# Minibinder edits against a TfoX family protein

The target is a TfoX family protein from Sphingobacteriaceae.

Target sequence: MKRMYDLQMADRIRELLVDHEDVIEKMMFNGLCFMVDDKMLICVTNDDLLCRIGEASAAEELGKGTCRQMIMRGRASKHFVYVPIEAAAHEKDLKYWVGLCLNFNPQAESSKRNK

Starting binder, a 94-residue minibinder: MEMIRMMAKNAIDNLREIAENYMDDDPELMEKYLKELEEVKSMSLLDQVKKLREIAEIFFEIFKDDDEVAEVVILLLKNIQDIAEKYIKEKESQ

Structure prediction before any mutation:
């Protein structure tokens, strides 16, 4: 009972990322965060996927009503959306969301730190 | 309360990582917050939540014009609020 994320969903995401050699897993954002190229790709909590899909995809998906906007202090996230775990129960839906994350990841701004 | 403590520990580590990754060009500022975050580890859970929110709000003001870092800090503020809410619910059930 001392877990901060859905173990089965995490395993499913690991399987989808098996061909990526630079995946690092970190405990972040009250969940398990998958990092690709030192940039957050997707985070799994007990209730949601936190998906970094970029501004264009986030606006499109929010317009479809397929995810929820993250808002804090009256400021809405431009790049991140929350997707309920059950919305990715089918493999095709998980592949869709992970695919949006992978598509944006090369465009994500690198950390200011050198490698 | 065990999960809430794990969440607070995770929030401490997340803020430490922000300082290490994005304040490396201002070592005095970076060391200031690394020291403050180390001191949080010995506080009561309630004081940890209060202090973490304070630090995260300062980080937001520092980084609000850097879109990537600001997004991460907003996520951390949300996480800290979630910890506070869980703490209150657990106390109400005691």
């Amino acid at each position: 009972m001392k877990r901060m994320y859905d173990l089965q969903m995490a395993d499913r995401i690991r399987e989808l990322l098996v061909d990526h050699e630079d995946v690092i897993e970190k405990m972040m954002f009250n969940g398990l965060c998958f990092m690709v190229d030192d940039k957050m790709l997707i985070c799994v909590t007990n209730d949601d996927l936190l998906c970094r899909i970029g501004e264009a995809s986030a606006a499109e998906e929010l317009g479809k009503g397929t995810c929820r906007q993250m808002i804090m202090r009256g400021r809405a996230s431009k790049h991140f959306v929350y997707v309920p775990i059950e919305a990715a129960a089918h493999e095709k839906d998980l592949k869709y969301w992970v695919g949006l994350c992978l598509n944006f990841n090369p465009q994500a701004e690198s950390s200011k730190r050198n490698k | 309360m065990e999960m809430i403590r794990m969440m607070a520990k995770n929030a401490i580590d997340n803020l430490r990582e922000i300082a290490e990754n994005y304040m490396d060009d201002d070592p005095e500022l970076m060391e200031k917050y690394l020291k403050e975050l180390e001191e949080v580890k010995s506080m009561s859970l309630l004081d940890q939540v209060k202090k973490l929110r304070e630090i995260a709000e300062i980080f937001f003001e520092i980084f609000k014009d850097d879109d990537e870092v600001a997004e991460v800090v907003i996520l951390l503020l949300k996480n800290i609020q979630d910890i506070a809410e869980k703490y209150i619910k657990e106390k109400e059930s005691q």

Every structure and binding effect described here is computed, not measured.

## Threonine in place of Glu68

With threonine in place of the binder's Glu68, the mutant's affinity for the target is estimated to be higher than that of the starting design. Glu68, in a loop, forms a salt bridge with target Arg52 but also lies against target Glu109, a like charge. Threonine gives up the bridge and hydrogen-bonds to Glu109, while the binder's Glu71 gains hydrogen bonds with target His79. Relieving the repulsion seems to be worth more than the bridge. This mutant becomes the parent sequence, the best design so far, on which further edits are made and judged.

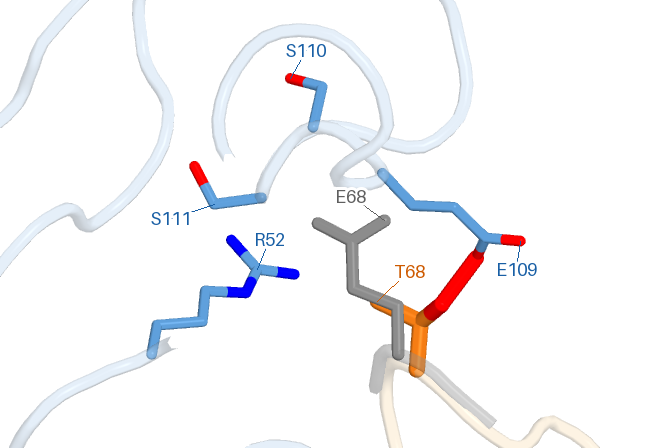
Threonine in place of Glu68, with the old side chain in gray, the new one in orange and target Arg52, Glu109, Ser110 and Ser111 in blue. The close-ups each come from a single predicted structure, whose polar contacts are dashed; the text counts only contacts that most of the models share.

## Glutamine in place of Met3

If the binder has glutamine in place of Met3, it is predicted to bind the target less strongly. Met3, on helix 1, rests against target Lys2, Arg3 and Met4. Glutamine only grazes Lys2, Arg3 and Asn46 of the target, and the binder's Asn10 loses its packing on target Met27. A polar amide probably suits this patch less well than methionine's flexible, nonpolar chain. Met3 stays.

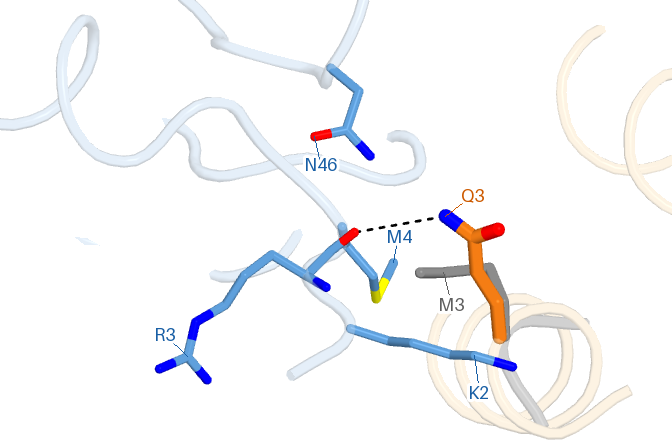
Glutamine in place of Met3, beside target Lys2, Arg3, Met4 and Asn46.

## Leucine in place of Lys78

Leucine in place of the binder's Lys78 is computed to be unfavorable for binding. On helix 4, lysine touches target Met72, and leucine reaches target Met70 as well, a reasonable match of nonpolar side chains. On helix 1, however, the binder's Asn10 and Asn14 lose their packing on target Met27 and Met28, respectively. Those losses may outweigh the local gain. The parent sequence is unchanged.

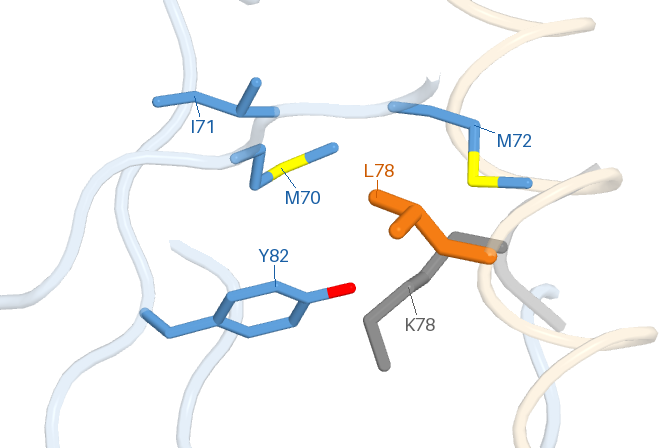
Leucine in place of Lys78, with target Met70, Ile71, Met72 and Tyr82.

## Alanine in place of Asp25, leucine in place of Lys78

The mutant with alanine in place of Asp25 and leucine in place of Lys78 probably binds more strongly, according to the prediction. The binder's Leu78 now lies across target Met70, Ile71 and Met72. Helix 1 rearranges its contacts: Asn10 exchanges packing on target Met27 for Met28 and hydrogen-bonds to the backbone of target Phe29, Asn21 meets target Lys112, and Asn14 loses contact with target Met27 and Met28.

Since the leucine alone does worse, alanine makes the difference in this pairing. Yet neither residue at position 25 of helix 1 keeps a steady target contact, so the effect is presumably indirect, perhaps through alanine's preference for helices. Both edits enter the parent sequence.

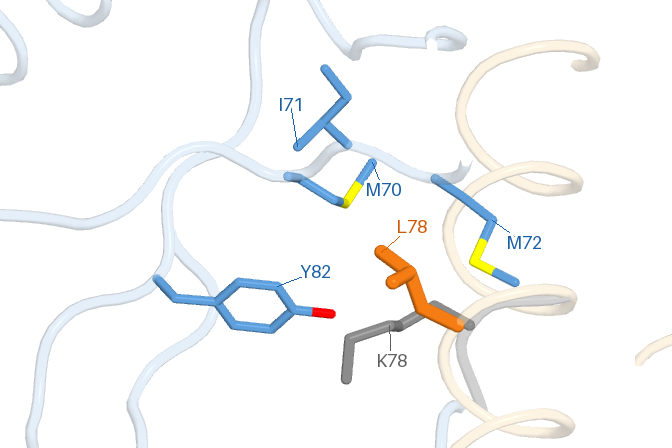
Leucine in place of Lys78 in the double mutant, with target Met70, Ile71, Met72 and Tyr82.

## Tyrosine in place of Asp67

Tyrosine in place of the binder's Asp67 is predicted to be strongly affinity-reducing. The loop aspartate only brushes target Lys78, whereas tyrosine packs against target Lys78 and His79 and hydrogen-bonds to the latter. Elsewhere, the binder's Leu77 gains contact with target Met72, but its Glu57 loses a salt bridge with target Arg75, and helix 1 loses contacts with target Met28 and Lys112. Accommodating the ring may disturb the wider fit. Asp67 is kept.

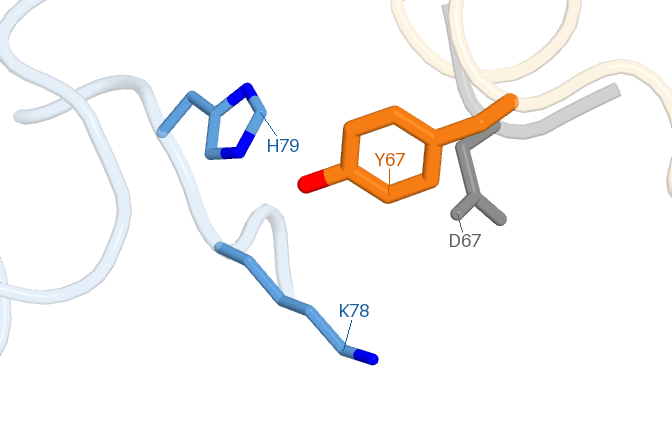
Tyrosine in place of Asp67, next to target Lys78 and His79.

## Glycine in place of Asn79

With glycine in place of the binder's Asn79, affinity is estimated to be far lower than that of the parent sequence. Asn79 extends from helix 4 onto target Phe29 and Asn30. The mutant has no reliably modelled binding position, so its contacts are unknown. Glycine removes the side chain and tends to destabilize helices, and either could account for the result. Asn79 stays.

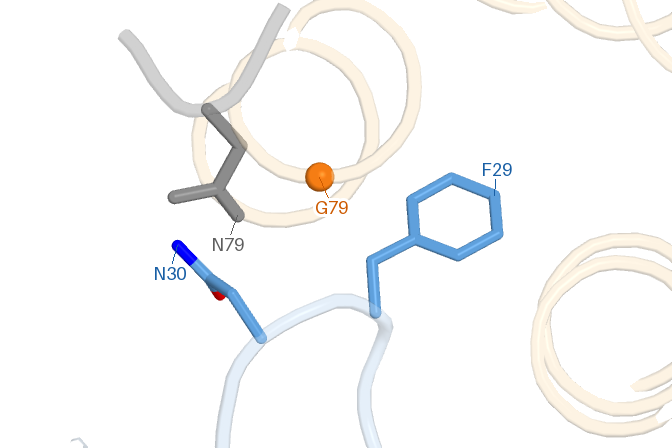
Glycine in place of Asn79, with target Phe29 and Asn30.

## Aspartate in place of Glu71

Given aspartate in place of Glu71, the binder is expected to hold the target less strongly. Glu71, on helix 4, hydrogen-bonds to target Ser77 and His79 and to the backbone of target Lys78 and His79, while resting on target Phe80. Aspartate keeps the Ser77 bond and Phe80 contact but loses the rest, and the binder's Asn10 also loses contacts. The charge is the same, so the shorter reach is the likely problem. The edit is dropped.

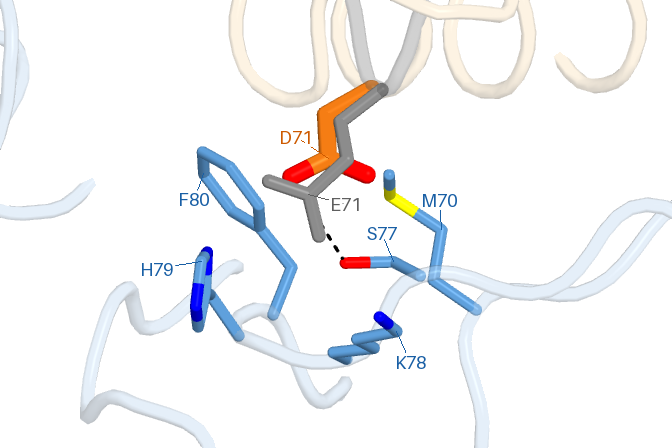
Aspartate in place of Glu71, with target Met70, Ser77, Lys78, His79 and Phe80.

## Tyrosine in place of Phe60, serine in place of Glu71

Tyrosine in place of the binder's Phe60, together with serine in place of its Glu71, is modelled as highly unfavorable for binding. On helix 3, tyrosine leans on target Arg75 just as phenylalanine does. Serine retains contact with target Ser77 and Phe80 but, like aspartate, misses Lys78 and His79, and the binder's Asn10 again loses contacts. This fits a need for reach at position 71, although the effects of the two edits cannot be separated. Neither is kept.

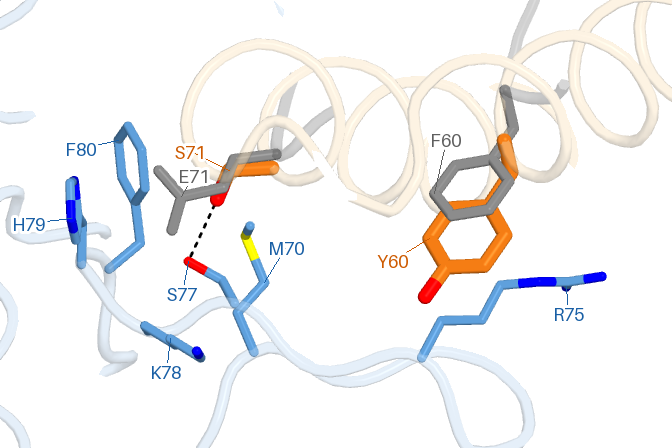
Serine in place of Glu71 and tyrosine in place of Phe60, with target Met70, Arg75, Ser77, Lys78, His79 and Phe80.

## Serine in place of Leu77

The mutant with serine in place of Leu77 probably binds far less strongly, by the computed estimate. The binder's Leu77, on helix 4, makes only glancing contact with target Met72 and Arg75, yet the mutant cannot be placed on the target with confidence. Such light contacts do not explain the drop. The leucine may support the binder's own helical packing, which a small polar residue would do poorly. It is retained.

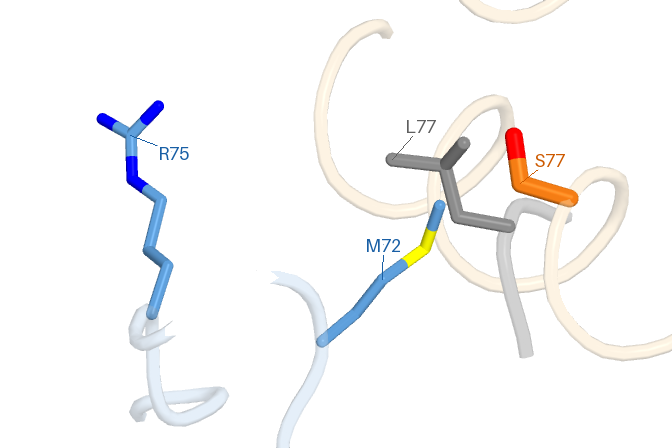
Serine in place of Leu77, near target Met72 and Arg75.

## Histidine in place of Asn10, phenylalanine in place of Glu71

Histidine in place of the binder's Asn10 and phenylalanine in place of its Glu71 are together predicted to be strongly affinity-reducing. In the parent sequence, Asn10 hydrogen-bonds to the target backbone at Met27, Phe29 and Asn30, and Glu71 bonds to the target's Ser77 to His79 loop. No dependable arrangement emerges for the mutant. Histidine is bulkier than asparagine, and phenylalanine's ring cannot replace glutamate's hydrogen bonds, so either edit or both could be responsible. Both are discarded.

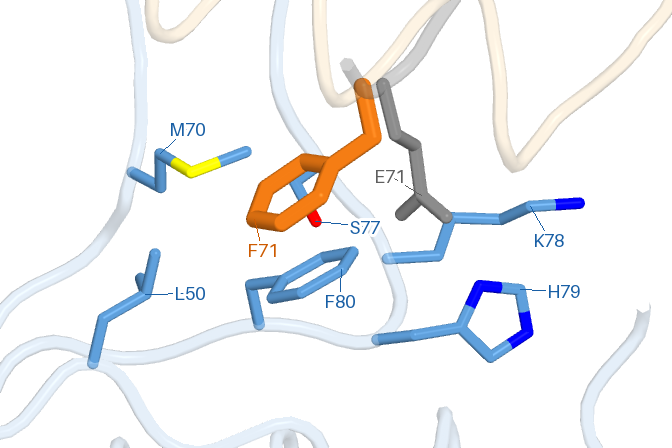
Phenylalanine in place of Glu71, with the mutant laid onto the parent sequence's pose beside target Leu50, Met70, Ser77, Lys78, His79 and Phe80.

## Aspartate in place of Thr68

With aspartate in place of the binder's Thr68, the estimated affinity is far below that of the parent sequence. Threonine hydrogen-bonds to target Glu109 and touches target Ser111, while the mutant's binding position is too uncertain to read. Aspartate would return a negative charge to the neighborhood of Glu109, perhaps without glutamate's reach to target Arg52. Both acidic residues thus fare worse here than threonine, which stays.

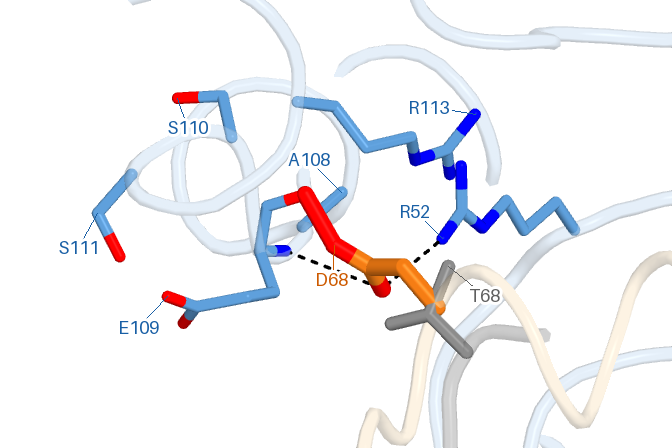
Aspartate in place of Thr68, with target Arg52, Ala108, Glu109, Ser110, Ser111 and Arg113.

## Serine in place of Ala70

If the binder carries serine in place of Ala70, it is predicted to bind more strongly. The loop alanine has no stable target contact, and serine lightly touches target Glu109, Ser110 and Ser111. The binder also shifts on the target. Its Met7 moves from target Asn30 to Met4, and its Asn14 takes over from Asn10 in bonding to the backbone of target Met27, while Asn10 packs against that residue. A hydroxyl suits the polar target loop, but the benefit may come from the overall shift. Ser70 joins the parent sequence.

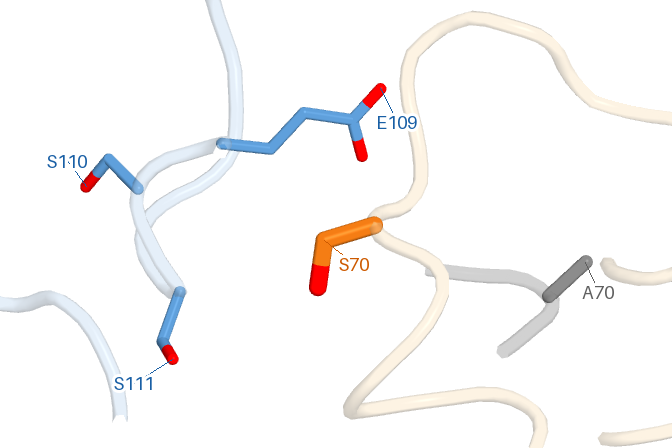
Serine in place of Ala70, with the old binder laid onto the new pose beside target Glu109, Ser110 and Ser111.

## Glutamine in place of Met3, tyrosine in place of Gln81

Glutamine in place of the binder's Met3, combined with tyrosine in place of its Gln81, is computed to be unfavorable for binding. Gln3 keeps methionine's contact with target Met4 but not with Lys2. On helix 4, Tyr81 lies against target Arg73 as glutamine does, but the binder's Asp82 and Glu85 lose their salt bridges to that arginine. The ring may interfere with them, though Gln3 also does worse alone in an earlier parent sequence, so the cause is unsettled. Neither edit is adopted.

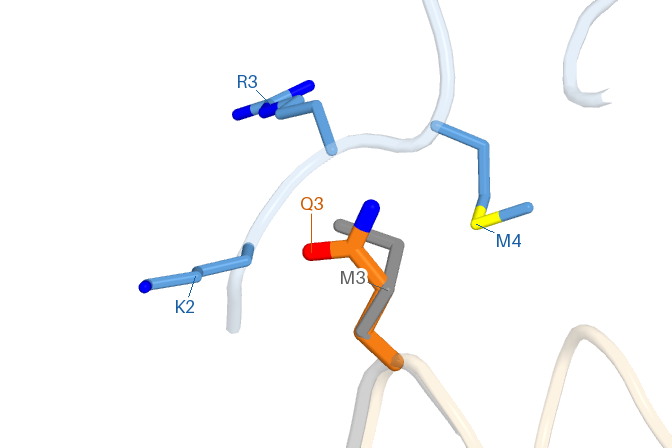
Glutamine in place of Met3 in the double mutant, with target Lys2, Arg3 and Met4.

## Arginine in place of Glu85

The mutant with arginine in place of Glu85 is expected to bind less strongly. The binder's Glu85, on helix 4, forms a salt bridge with target Arg73, and the edit sets a positive charge beside that arginine instead. The binder's Gln81 gains a hydrogen bond to Arg73, but its Asp82 no longer packs there. Turning attraction into repulsion is the likely cost. Glu85 stays.

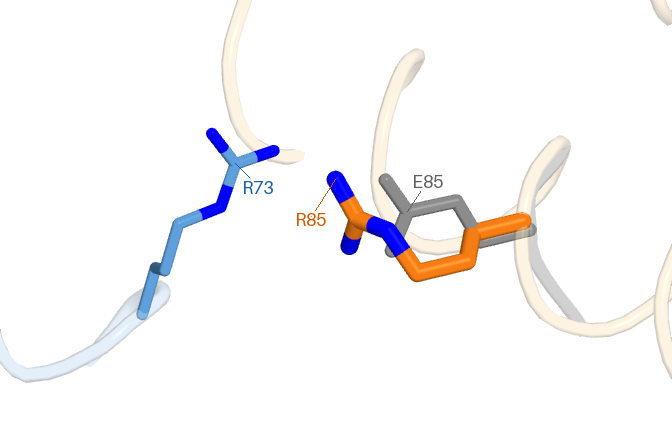
Arginine in place of Glu85, beside target Arg73.

## Alanine in place of Ile83

Alanine in place of the binder's Ile83 is predicted to be roughly affinity-neutral. Isoleucine, on helix 4, rests against target Asn30, which alanine scarcely reaches. This contact between a nonpolar and a polar side chain appears to contribute little. The parent sequence keeps Ile83.

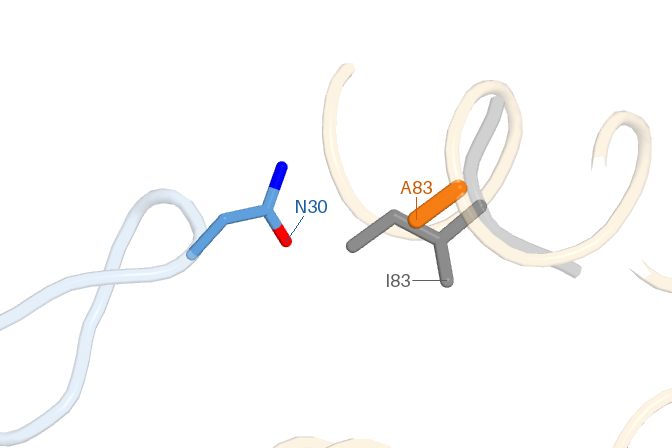
Alanine in place of Ile83, near target Asn30.

## Asparagine in place of Asp66

With asparagine in place of the binder's Asp66, affinity is estimated to be close to that of the parent sequence. Neither residue makes lasting contact with the target from this loop position, which may be why the charge matters little. The binder's Thr68 loses a hydrogen bond to target Arg113, at no evident cost. Asp66 remains.

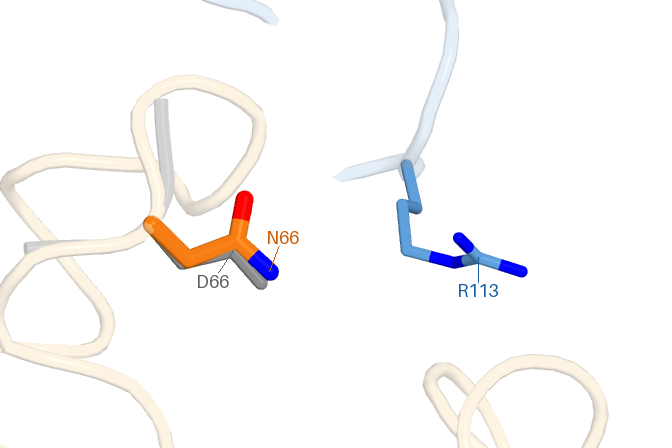
Asparagine in place of Asp66, with target Arg113.

## Phenylalanine in place of Tyr22, threonine in place of Leu75

If the binder has phenylalanine in place of Tyr22 and threonine in place of Leu75, it is predicted to bind far less strongly. On helix 1, either ring lies against target Arg113. On helix 4, Leu75 nestles among target Phe29, Met70, Ser77 and Phe80, whereas threonine reaches only Phe29 and Met70. The neighboring Ile74 also loses target Arg75, and new contacts elsewhere do not appear to compensate. A smaller, polar residue in this largely nonpolar pocket is a plausible cause, but neither edit is tested alone. Both are dropped.

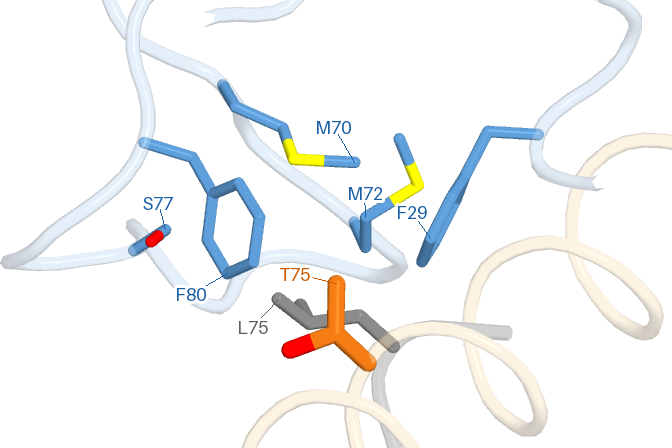
Threonine in place of Leu75, with target Phe29, Met70, Met72, Ser77 and Phe80.

## The final design and what the target wants

The best design carries Ala25, Thr68, Ser70 and Leu78. Its interface is modelled with confidence, and it is predicted to bind far better than the starting design.

Final sequence: MEMIRMMAKNAIDNLREIAENYMDADPELMEKYLKELEEVKSMSLLDQVKKLREIAEIFFEIFKDDDTVSEVVILLLLNIQDIAEKYIKEKESQ

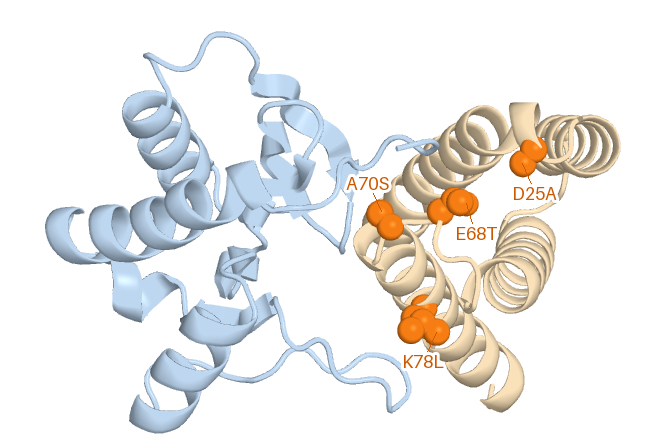
The whole final complex, with the target in pale blue, the binder in pale orange and the side chains that differ from the start as orange spheres.

The predictions favor a helix 4 that covers target Phe29, Met70, Met72 and Phe80 with nonpolar side chains, supplied by Val72, Leu75, Leu76 and Leu78, the last beneficial only alongside Ala25. The binder's Leu77 and Asn79 are worth preserving. Around this patch, the models favor glutamate's reach at binder position 71, toward target Ser77 and His79, and negative charge facing target Arg73, from Glu85 and Asp82.

On helix 1, the favored design sets Met3 against the target's N-terminus and Asn10 and Asn14 against target Met27. In the loop before helix 4, small hydroxyl-bearing residues are preferred at 68 and 70, while positions 66 and 83 tolerate the edits tried. The predictions argue against acidic residues at 68, tyrosine at 67, shorter side chains at 71, serine at 77, glycine at 79 and positive charge at 85.